Researcher: The target is odorant-binding protein 18a from the ananassae subgroup: MAVPRHSLVCLSFLLSFTICFAAEDCLKVYNLTSKKVESVPPSTPVSEVPHNIKCYSRCIIDEYFGDDDKIDLKRLENRARDDEKVILADCKQKYDDDSSDRCDYAYKIIQCLYLGRVN

The starting binder is a nanobody, numbered sequentially rather than by an antibody scheme: QVQLVESGGGLVQAGGSLRLACIASGRTFSDLDMAWFRQAPGKEREFVAAIILIFAAPYYGESVKGRFTISRDNAKNTVYLQMNRLKPEDTAVYFCAATNYLFVRVRRPGSYDFWGQGTQVTVSS

Predicted starting complex, target first:
């Protein structure tokens, strides 16, 4: 299913009203509230996370996906530290061939990197 | 490159409320992960709350969960900390912190590259 892109939101919506301008739009697209997303602990097994929440996470990081529909490390150059890029590369190696679902892939990558950095 | 200025601190009686603000300048505010930390005299800096963009969810320290609410207003380049049901134990200097890196160890001060000067909050019993 095609998800509305940032350009449509930017053209019709000039002001941010909440925590994150892109986050609010992604919440609306997937019929979510901040409270619902907050209710899922980051360590929750990916298969137990509601699919629309995984799609929300994919939506938030859409700009970092390359033409192959995978995370593009070059697009993260100014948003990740060198050691985080190493961890992310390892996560990509683990999951780039693992999932056919865009939302599941995104969530697996985010969780992989989160668990590698939180502790 | 990023300057953070806190305001809204002061003296308040136990059970009262206070709202802190942190205004960011210098870099695109919408790219920043933002947090509040606090430090009481003689203690280590303690995590209070954070907004982390990639998870869309605020994080709270256990001692403030349910009483404090973090929020952001991108139009004003400002992060707020609403503090309700204040206790004497909440007395501390409150610091705003930020980073533009996508992933952080949320509760670790070392994950944040930019810091404000702090604002004093004093809760009288």
């Amino acid at each position: 299913m095609a998800v509305p892109r940032h350009s449509l939101v930017c053209l019709s919506f000039l002001l941010s009203f909440t925590i994150c301008f892109a986050a609010e739009d992604c919440l609306k697209v997937y019929n979510l509230t901040s409270k619902k997303v907050e209710s899922v602990p980051p360590s929750t097994p990916v298969s137990e996370v509601p699919h629309n929440i995984k799609c929300y996470s994919r939506c938030i990081i859409d700009e970092y996906f390359g033409d192959d529909d995978k995370i593009d490390l070059k697009r993260l150059e100014n948003r990740a530290r060198d050691d985080e890029k190493v961890i992310l590369a390892d996560c990509k190696q683990k999951y780039d061939d693992d999932s056919s679902d865009r939302c599941d892939y995104a969530y697996k990558i985010i969780q992989c990197l989160y668990l590698g950095r939180v502790n | 490159q990023v300057q953070l200025v806190e305001s809204g601190g002061g003296l308040v009686q136990a059970g009262g409320s206070l709202r802190l603000a942190c205004i960011a300048s210098g870099r695109t505010f919408s790219d920043l992960d933002m947090a509040w930390f606090r430090q009481a005299p003689g203690k280590e800096r303690e995590f209070v709350a954070a907004i982390i963009l990639i998870f869309a969810a605020p994080y709270y320290g256990e001692s403030v969960k349910g009483r404090f609410t973090i929020s952001r207003d991108n139009a004003k380049n400002t992060v707020y900390l609403q503090m309700n049901r204040l206790k004497p134990e909440d007395t501390a200097v409150y610091f705003c912190a930020a980073t533009n890196y996508l992933f952080v160890r949320v509760r670790r001060p070392g994950s944040y590259d930019f810091w404000g000067q702090g604002t004093q909050v004093t809760v009288s019993s």

What is the site like?

Modeller: It is largely helical, mixing the target's hydrophobic Ile60, Ile110 and Tyr114 with charged Glu38, Arg81 and Arg117. Every structure and binding outcome here comes from computation, not experiment. The starting nanobody has no reliable pose, so its contacts are unknown.

Researcher: In the binder's CDR3, does glutamine in place of Asn100, with glycine in place of Tyr101, disrupt association?

Modeller: Yes, association is predicted to suffer. The pose remains uncertain, so the cause is unclear.

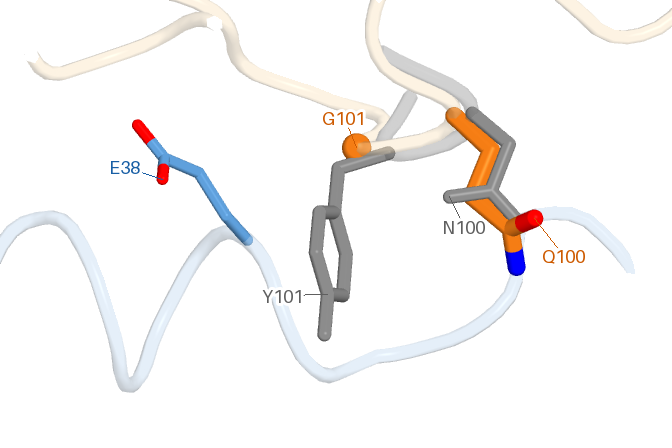
Asn100 to glutamine and Tyr101 to glycine near target Glu38, with old side chains gray, new ones orange and target residues blue. Dashes in these pictures mark polar contacts in a single prediction; the discussion ignores those that don't recur across predictions.

Researcher: Explain what glycine in place of CDR2's Ile51, with glutamate in place of Tyr101, does.

Modeller: It impairs predicted binding. Glycine might loosen CDR2, but there is no dependable pose to check.

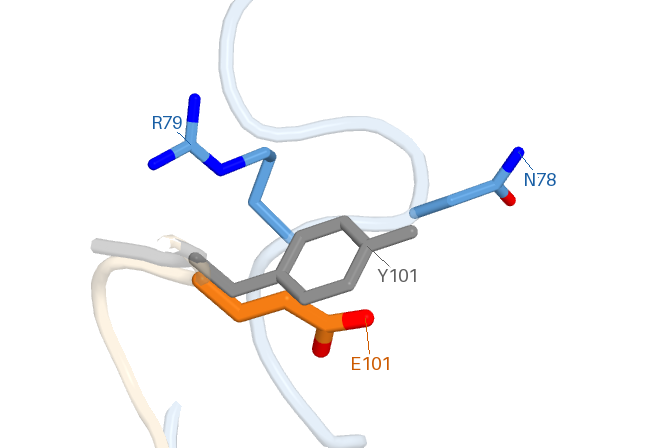
Tyr101 to glutamate, with target Asn78 and Arg79.

Researcher: With arginine in place of CDR2's Tyr59 and alanine in place of Tyr101, is the variant a weaker or stronger partner?

Modeller: Weaker, the predictions suggest. Two aromatic rings go, and the binder stays unplaced.

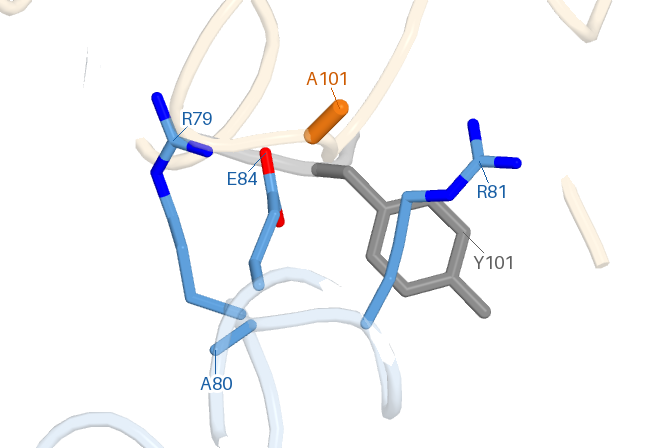
Tyr101 to alanine, with target Arg79, Arg81 and Glu84.

Researcher: Is binding better with glycine in place of Tyr101 and asparagine in place of CDR3's Arg105?

Modeller: No, it's predicted to be worse, again without trustworthy contacts to explain it.

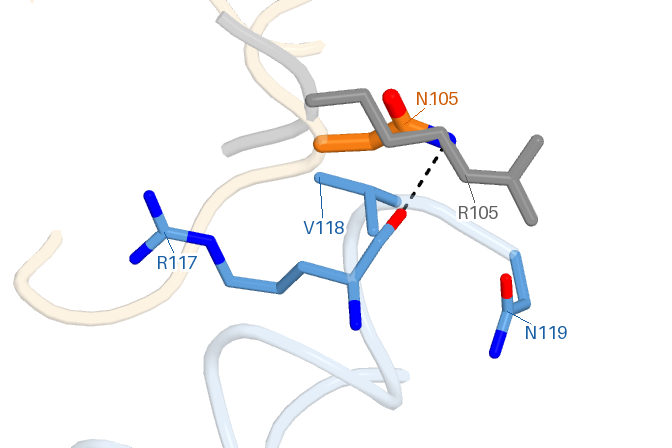
Arg105 to asparagine, with target Arg117, Val118 and Asn119.

Researcher: In CDR2, does isoleucine in place of Leu53, with phenylalanine in place of Ile54, disrupt association?

Modeller: No, predicted association is about the same. Both positions stay hydrophobic, and the pose stays unresolved.

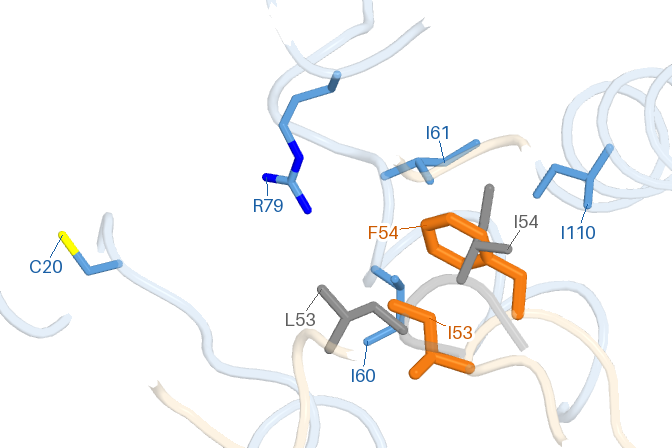
Leu53 to isoleucine and Ile54 to phenylalanine, with target Ile60, Ile61 and Ile110.

Researcher: Explain the effect of phenylalanine in place of Leu53 and alanine in place of CDR2's Pro58.

Modeller: They leave modelled binding essentially unchanged. Neither the added bulk nor the freer backbone settles the binder.

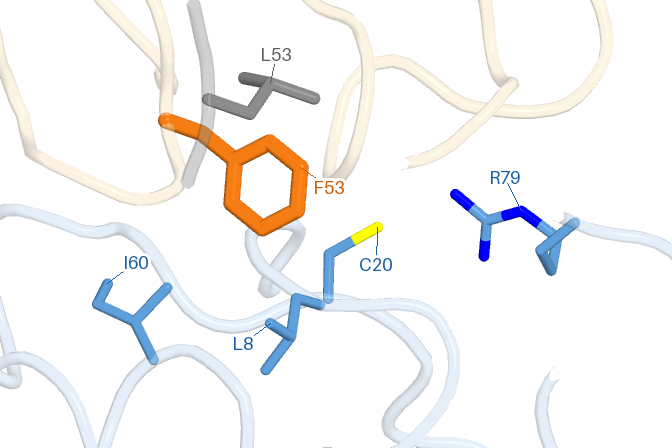
Leu53 to phenylalanine, with target Ile60 and Arg79.

Researcher: Does arginine in place of CDR3's Thr99, with phenylalanine in place of Tyr101, make a weaker or stronger partner?

Modeller: Weaker, by prediction. One adds charge and the other removes a hydroxyl, but their effects can't be separated.

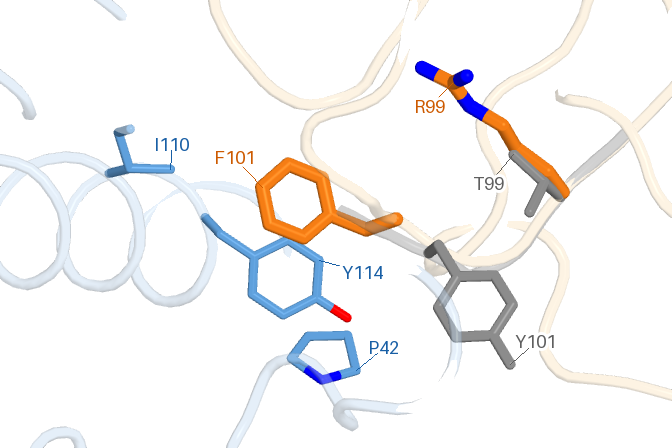
Thr99 to arginine and Tyr101 to phenylalanine, with target Pro42, Ile110 and Tyr114.

Researcher: Is binding better with leucine in place of Ile54 and glutamine in place of CDR3's Asp113?

Modeller: No, it's computed to be worse. A negative charge goes, though no firm pose shows whether that matters.

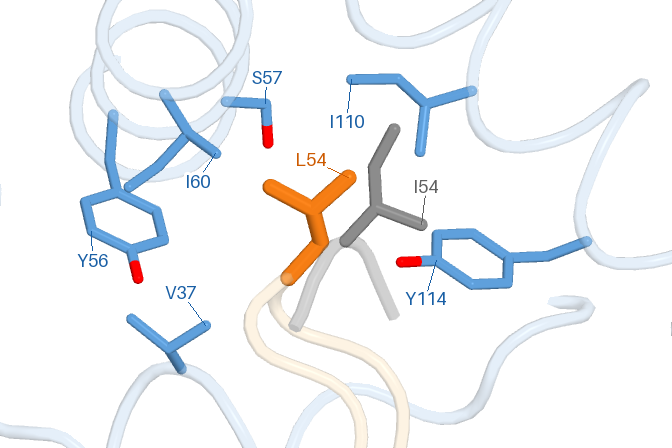
Ile54 to leucine, with target Tyr56, Ile60 and Tyr114.

Researcher: Does glycine in place of Asn100, with aspartate in place of Tyr101, disrupt association?

Modeller: Yes, predicted association weakens, with the pose still uncertain. The starting sequence remains the best design so far.

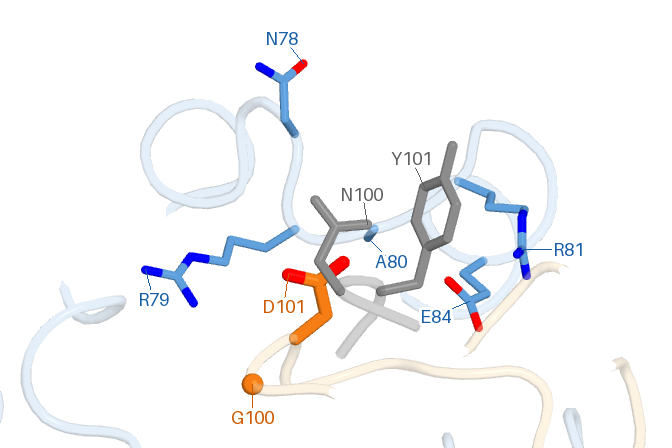
Asn100 to glycine and Tyr101 to aspartate, with target Arg79, Arg81 and Glu84.

Researcher: Explain what arginine in place of CDR2's Ala57, with threonine in place of CDR3's Val104, does.

Modeller: It enhances predicted binding, and a credible pose appears. Arg57 packs against the target's Glu38 and Pro42 and hydrogen-bonds to the backbone of Glu38 and Val40. Thr104 hydrogen-bonds to target Arg81 and, through its backbone, to Arg117. Both add polar groups that could anchor their loops, and both are kept.

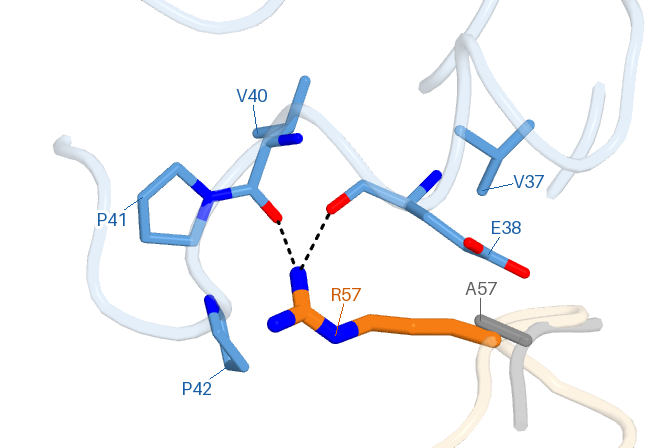
Ala57 to arginine, with target Glu38, Val40 and Pro42.

Researcher: CDR1's Phe29 has no consistent contact, and Leu53 only grazes target Tyr56 and Ile60. With serine in place of Phe29 and isoleucine in place of Leu53, is the partner weaker or stronger?

Modeller: Stronger, it appears from the model, so both carry forward. Ile53 packs against Ile60 and makes a backbone hydrogen bond to Tyr56, while Ser29 brushes target Leu8, Ala23 and Glu63. The pose shifts: the binder's Phe55 and Ala56 gain packing, while Ile54, Leu102 and Phe103 lose some. The benefit may come from reseating CDR2.

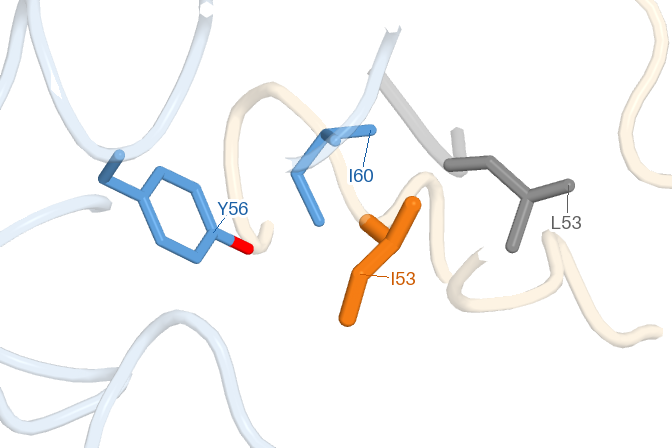
Leu53 to isoleucine, with target Tyr56 and Ile60.

Researcher: Ala56 rests on target Ser34 and Val37, and Pro58 on Glu38. Is binding better with methionine in place of Ala56 and lysine in place of Pro58?

Modeller: Not better; it's predicted to be about level, so neither is kept. Met56 also reaches target Leu27 and Glu38, but Lys58 only skims Glu38, with no salt bridge. Gain and loss may cancel.

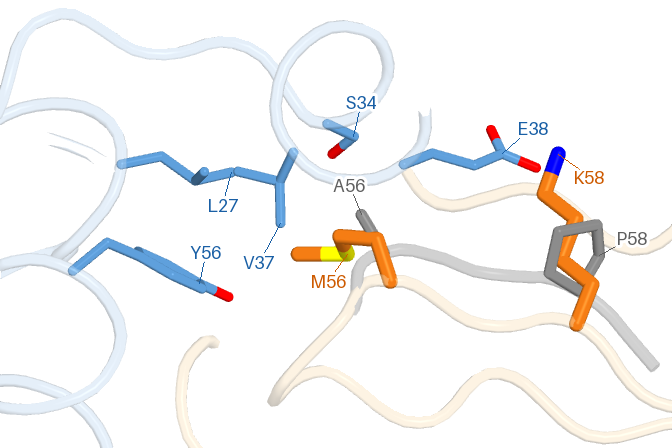
Ala56 to methionine and Pro58 to lysine, with target Leu27, Val37 and Glu38.

Researcher: Ser29 makes only light contact, while Arg57 holds Glu38 and Pro42. Does phenylalanine in place of Ser29, with alanine in place of Arg57, disrupt association?

Modeller: Yes, severely, in the prediction. The pose moves and Phe29 finds no steady partner. Ala57 still meets Pro42 but loses the packing and hydrogen bond to Glu38, plausibly an anchor.

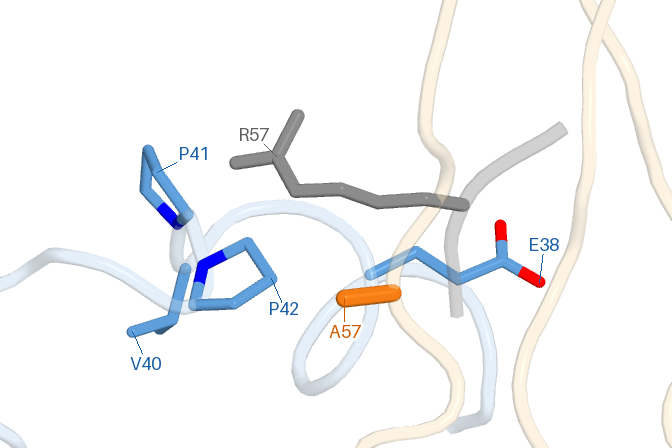
Arg57 to alanine, with target Glu38, Val40 and Pro42.

Researcher: Tyr101 lies against target Arg79. Explain what glycine in its place does, again with phenylalanine in place of lightly touching Ser29.

Modeller: Predicted binding is roughly unchanged, and neither is kept. The pose shifts, Gly101 grazes target Tyr64, and Phe29 again lacks a partner. Since Phe29 is tolerated here, losing Arg57 probably caused the previous drop.

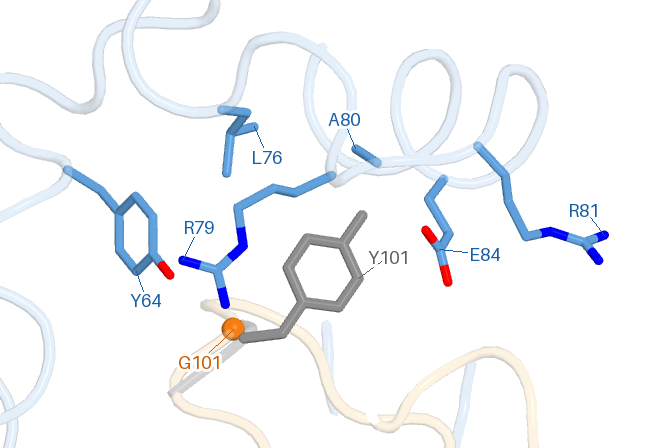
Tyr101 to glycine, with target Tyr64, Leu76 and Arg79.

Researcher: Take glutamate in place of Arg57, which holds Glu38 and Pro42, and histidine in place of Tyr101, which meets Arg79. Weaker or stronger?

Modeller: Much weaker, by prediction, and the pose becomes unreliable. Glutamate cannot donate arginine's hydrogen bonds and may repel Glu38, though histidine could contribute too.

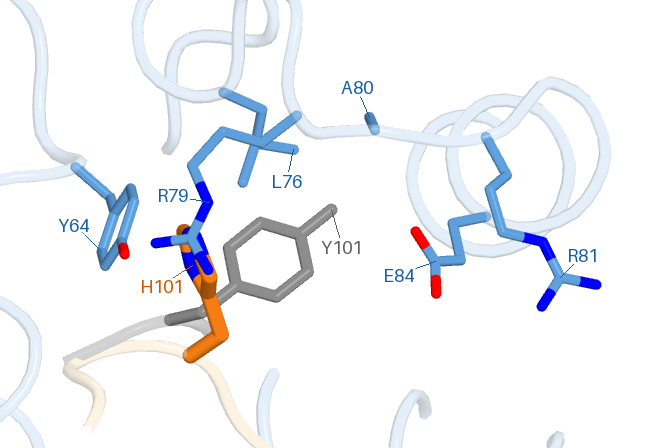
Tyr101 to histidine, with target Tyr64, Arg79 and Glu84.

Researcher: Tyr101 still meets Arg79, and Arg105 just brushes target Asp83. Is binding better with valine in place of Tyr101 and tyrosine in place of Arg105?

Modeller: Yes, it's predicted to be far better, and this becomes the best design so far. Val101 lightly touches target Ile60, Ile61, Tyr64 and Tyr114, and Tyr105 packs against Arg117. In the shifted pose, the binder's Ile54 packs on Tyr114, Tyr59 reaches Val118, and Leu102's backbone hydrogen-bonds to Tyr114. Valine may allow closer seating, while tyrosine removes a positive charge near Arg117. Neither earns the credit alone, and shrinking position 101 did not help in earlier pairings.

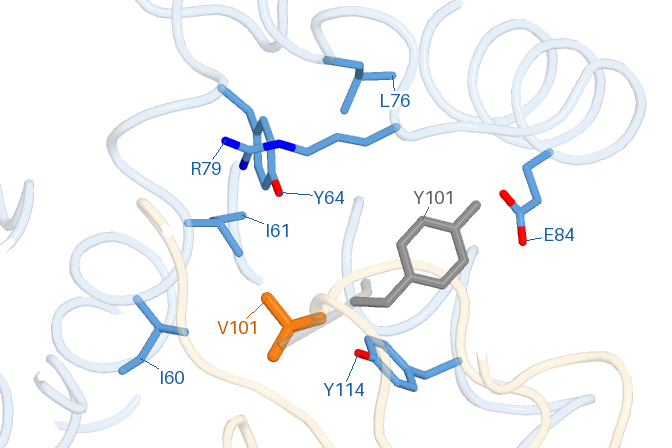
Tyr101 to valine, with target Ile60, Ile61, Tyr64 and Tyr114.

Researcher: Leu102 also packs against target Ile61, Tyr64, Leu76 and Leu113, and Tyr105 against Arg117. Does valine in place of Leu102, with asparagine in place of Tyr105, disrupt association?

Modeller: Yes, predicted association falls sharply. Val102 keeps the backbone bond but loses the packing, and Asn105 only grazes Glu84 and Arg117. The pose shifts, costing Ser29 a hydrogen bond to Arg79 and Phe103 some packing. The binder's Arg108 gains a salt bridge with Glu84 but nears like-charged Arg81. The smaller side chains probably leave the surface underfilled.

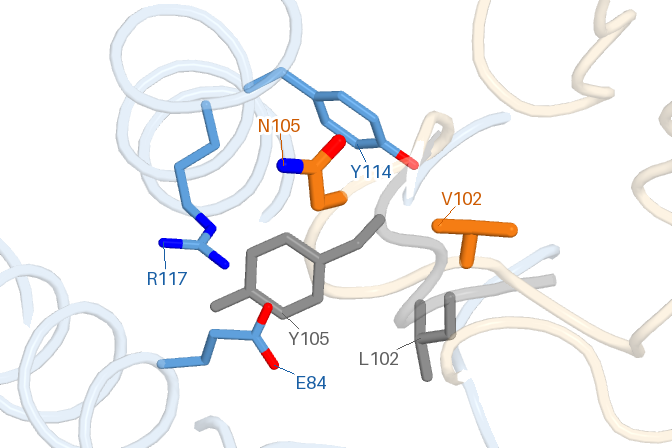
Leu102 to valine and Tyr105 to asparagine, with target Glu84, Tyr114 and Arg117.

Researcher: Phe55 sits among target Pro42, Ile110, Tyr114 and Val118, and Tyr105 on Arg117. Explain what tyrosine in place of Phe55 and phenylalanine in place of Tyr105 do.

Modeller: They greatly impair predicted binding, and no dependable pose remains. A hydroxyl may fit poorly in Phe55's hydrophobic surroundings, or Tyr105 may need its own.

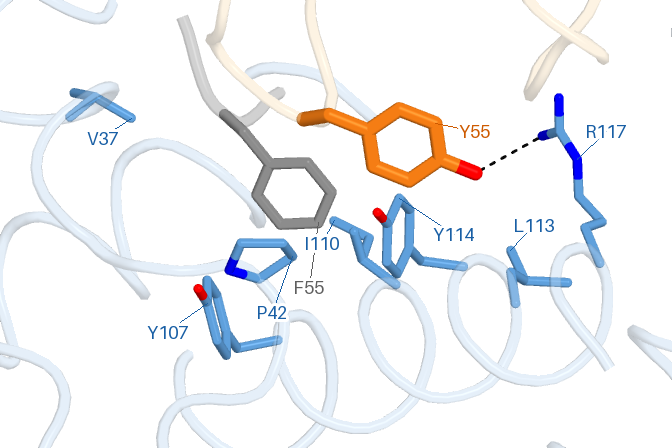
Phe55 to tyrosine, with target Pro42, Ile110 and Tyr114.

Researcher: Which design is best overall?

Modeller: The one with Ser29, Ile53, Arg57, Val101, Thr104 and Tyr105, predicted to bind far better than the start, with a confident interface: QVQLVESGGGLVQAGGSLRLACIASGRTSSDLDMAWFRQAPGKEREFVAAIIIIFARPYYGESVKGRFTISRDNAKNTVYLQMNRLKPEDTAVYFCAATNVLFTYVRRPGSYDFWGQGTQVTVSS

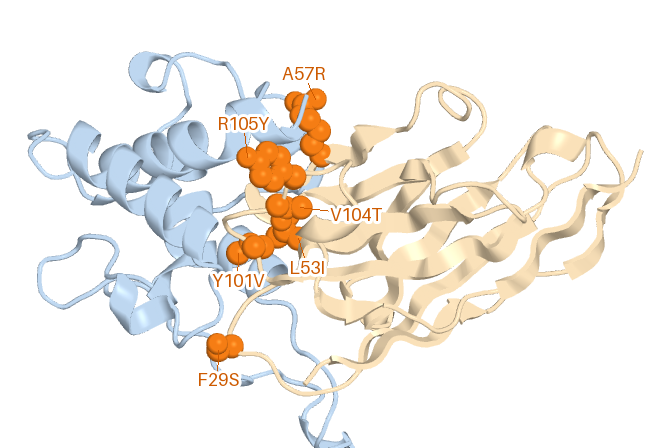
The final complex, with the target pale blue, the binder pale orange and changed side chains as orange spheres.

Researcher: What does this target want from a binder?

Modeller: The predictions favor hydrophobic side chains at the center. The binder's Ile53, Ile54 and Phe55 cover target Ile60, Ile110 and Tyr114, while Leu102 and Phe103 span the surface from Ile61 through Leu76 to Leu88. They also favor arginine at 57, reaching the backbone of Glu38 and Val40, and compact Val101 paired with Tyr105 against Arg117.

Polar contacts surround this core: binder Ser29 with target Glu63 and Arg79, Asp33 with Tyr114, Val106's backbone with Arg117, and Asp113 in a salt bridge with Arg81. CDR1 and framework residues pack around target Phe21.

Since every change came paired, the cautions are inferences. The predictions argue against alanine or glutamate at 57, shrinking 102 and 105 together, and adding a hydroxyl at 55 while removing the one at 105.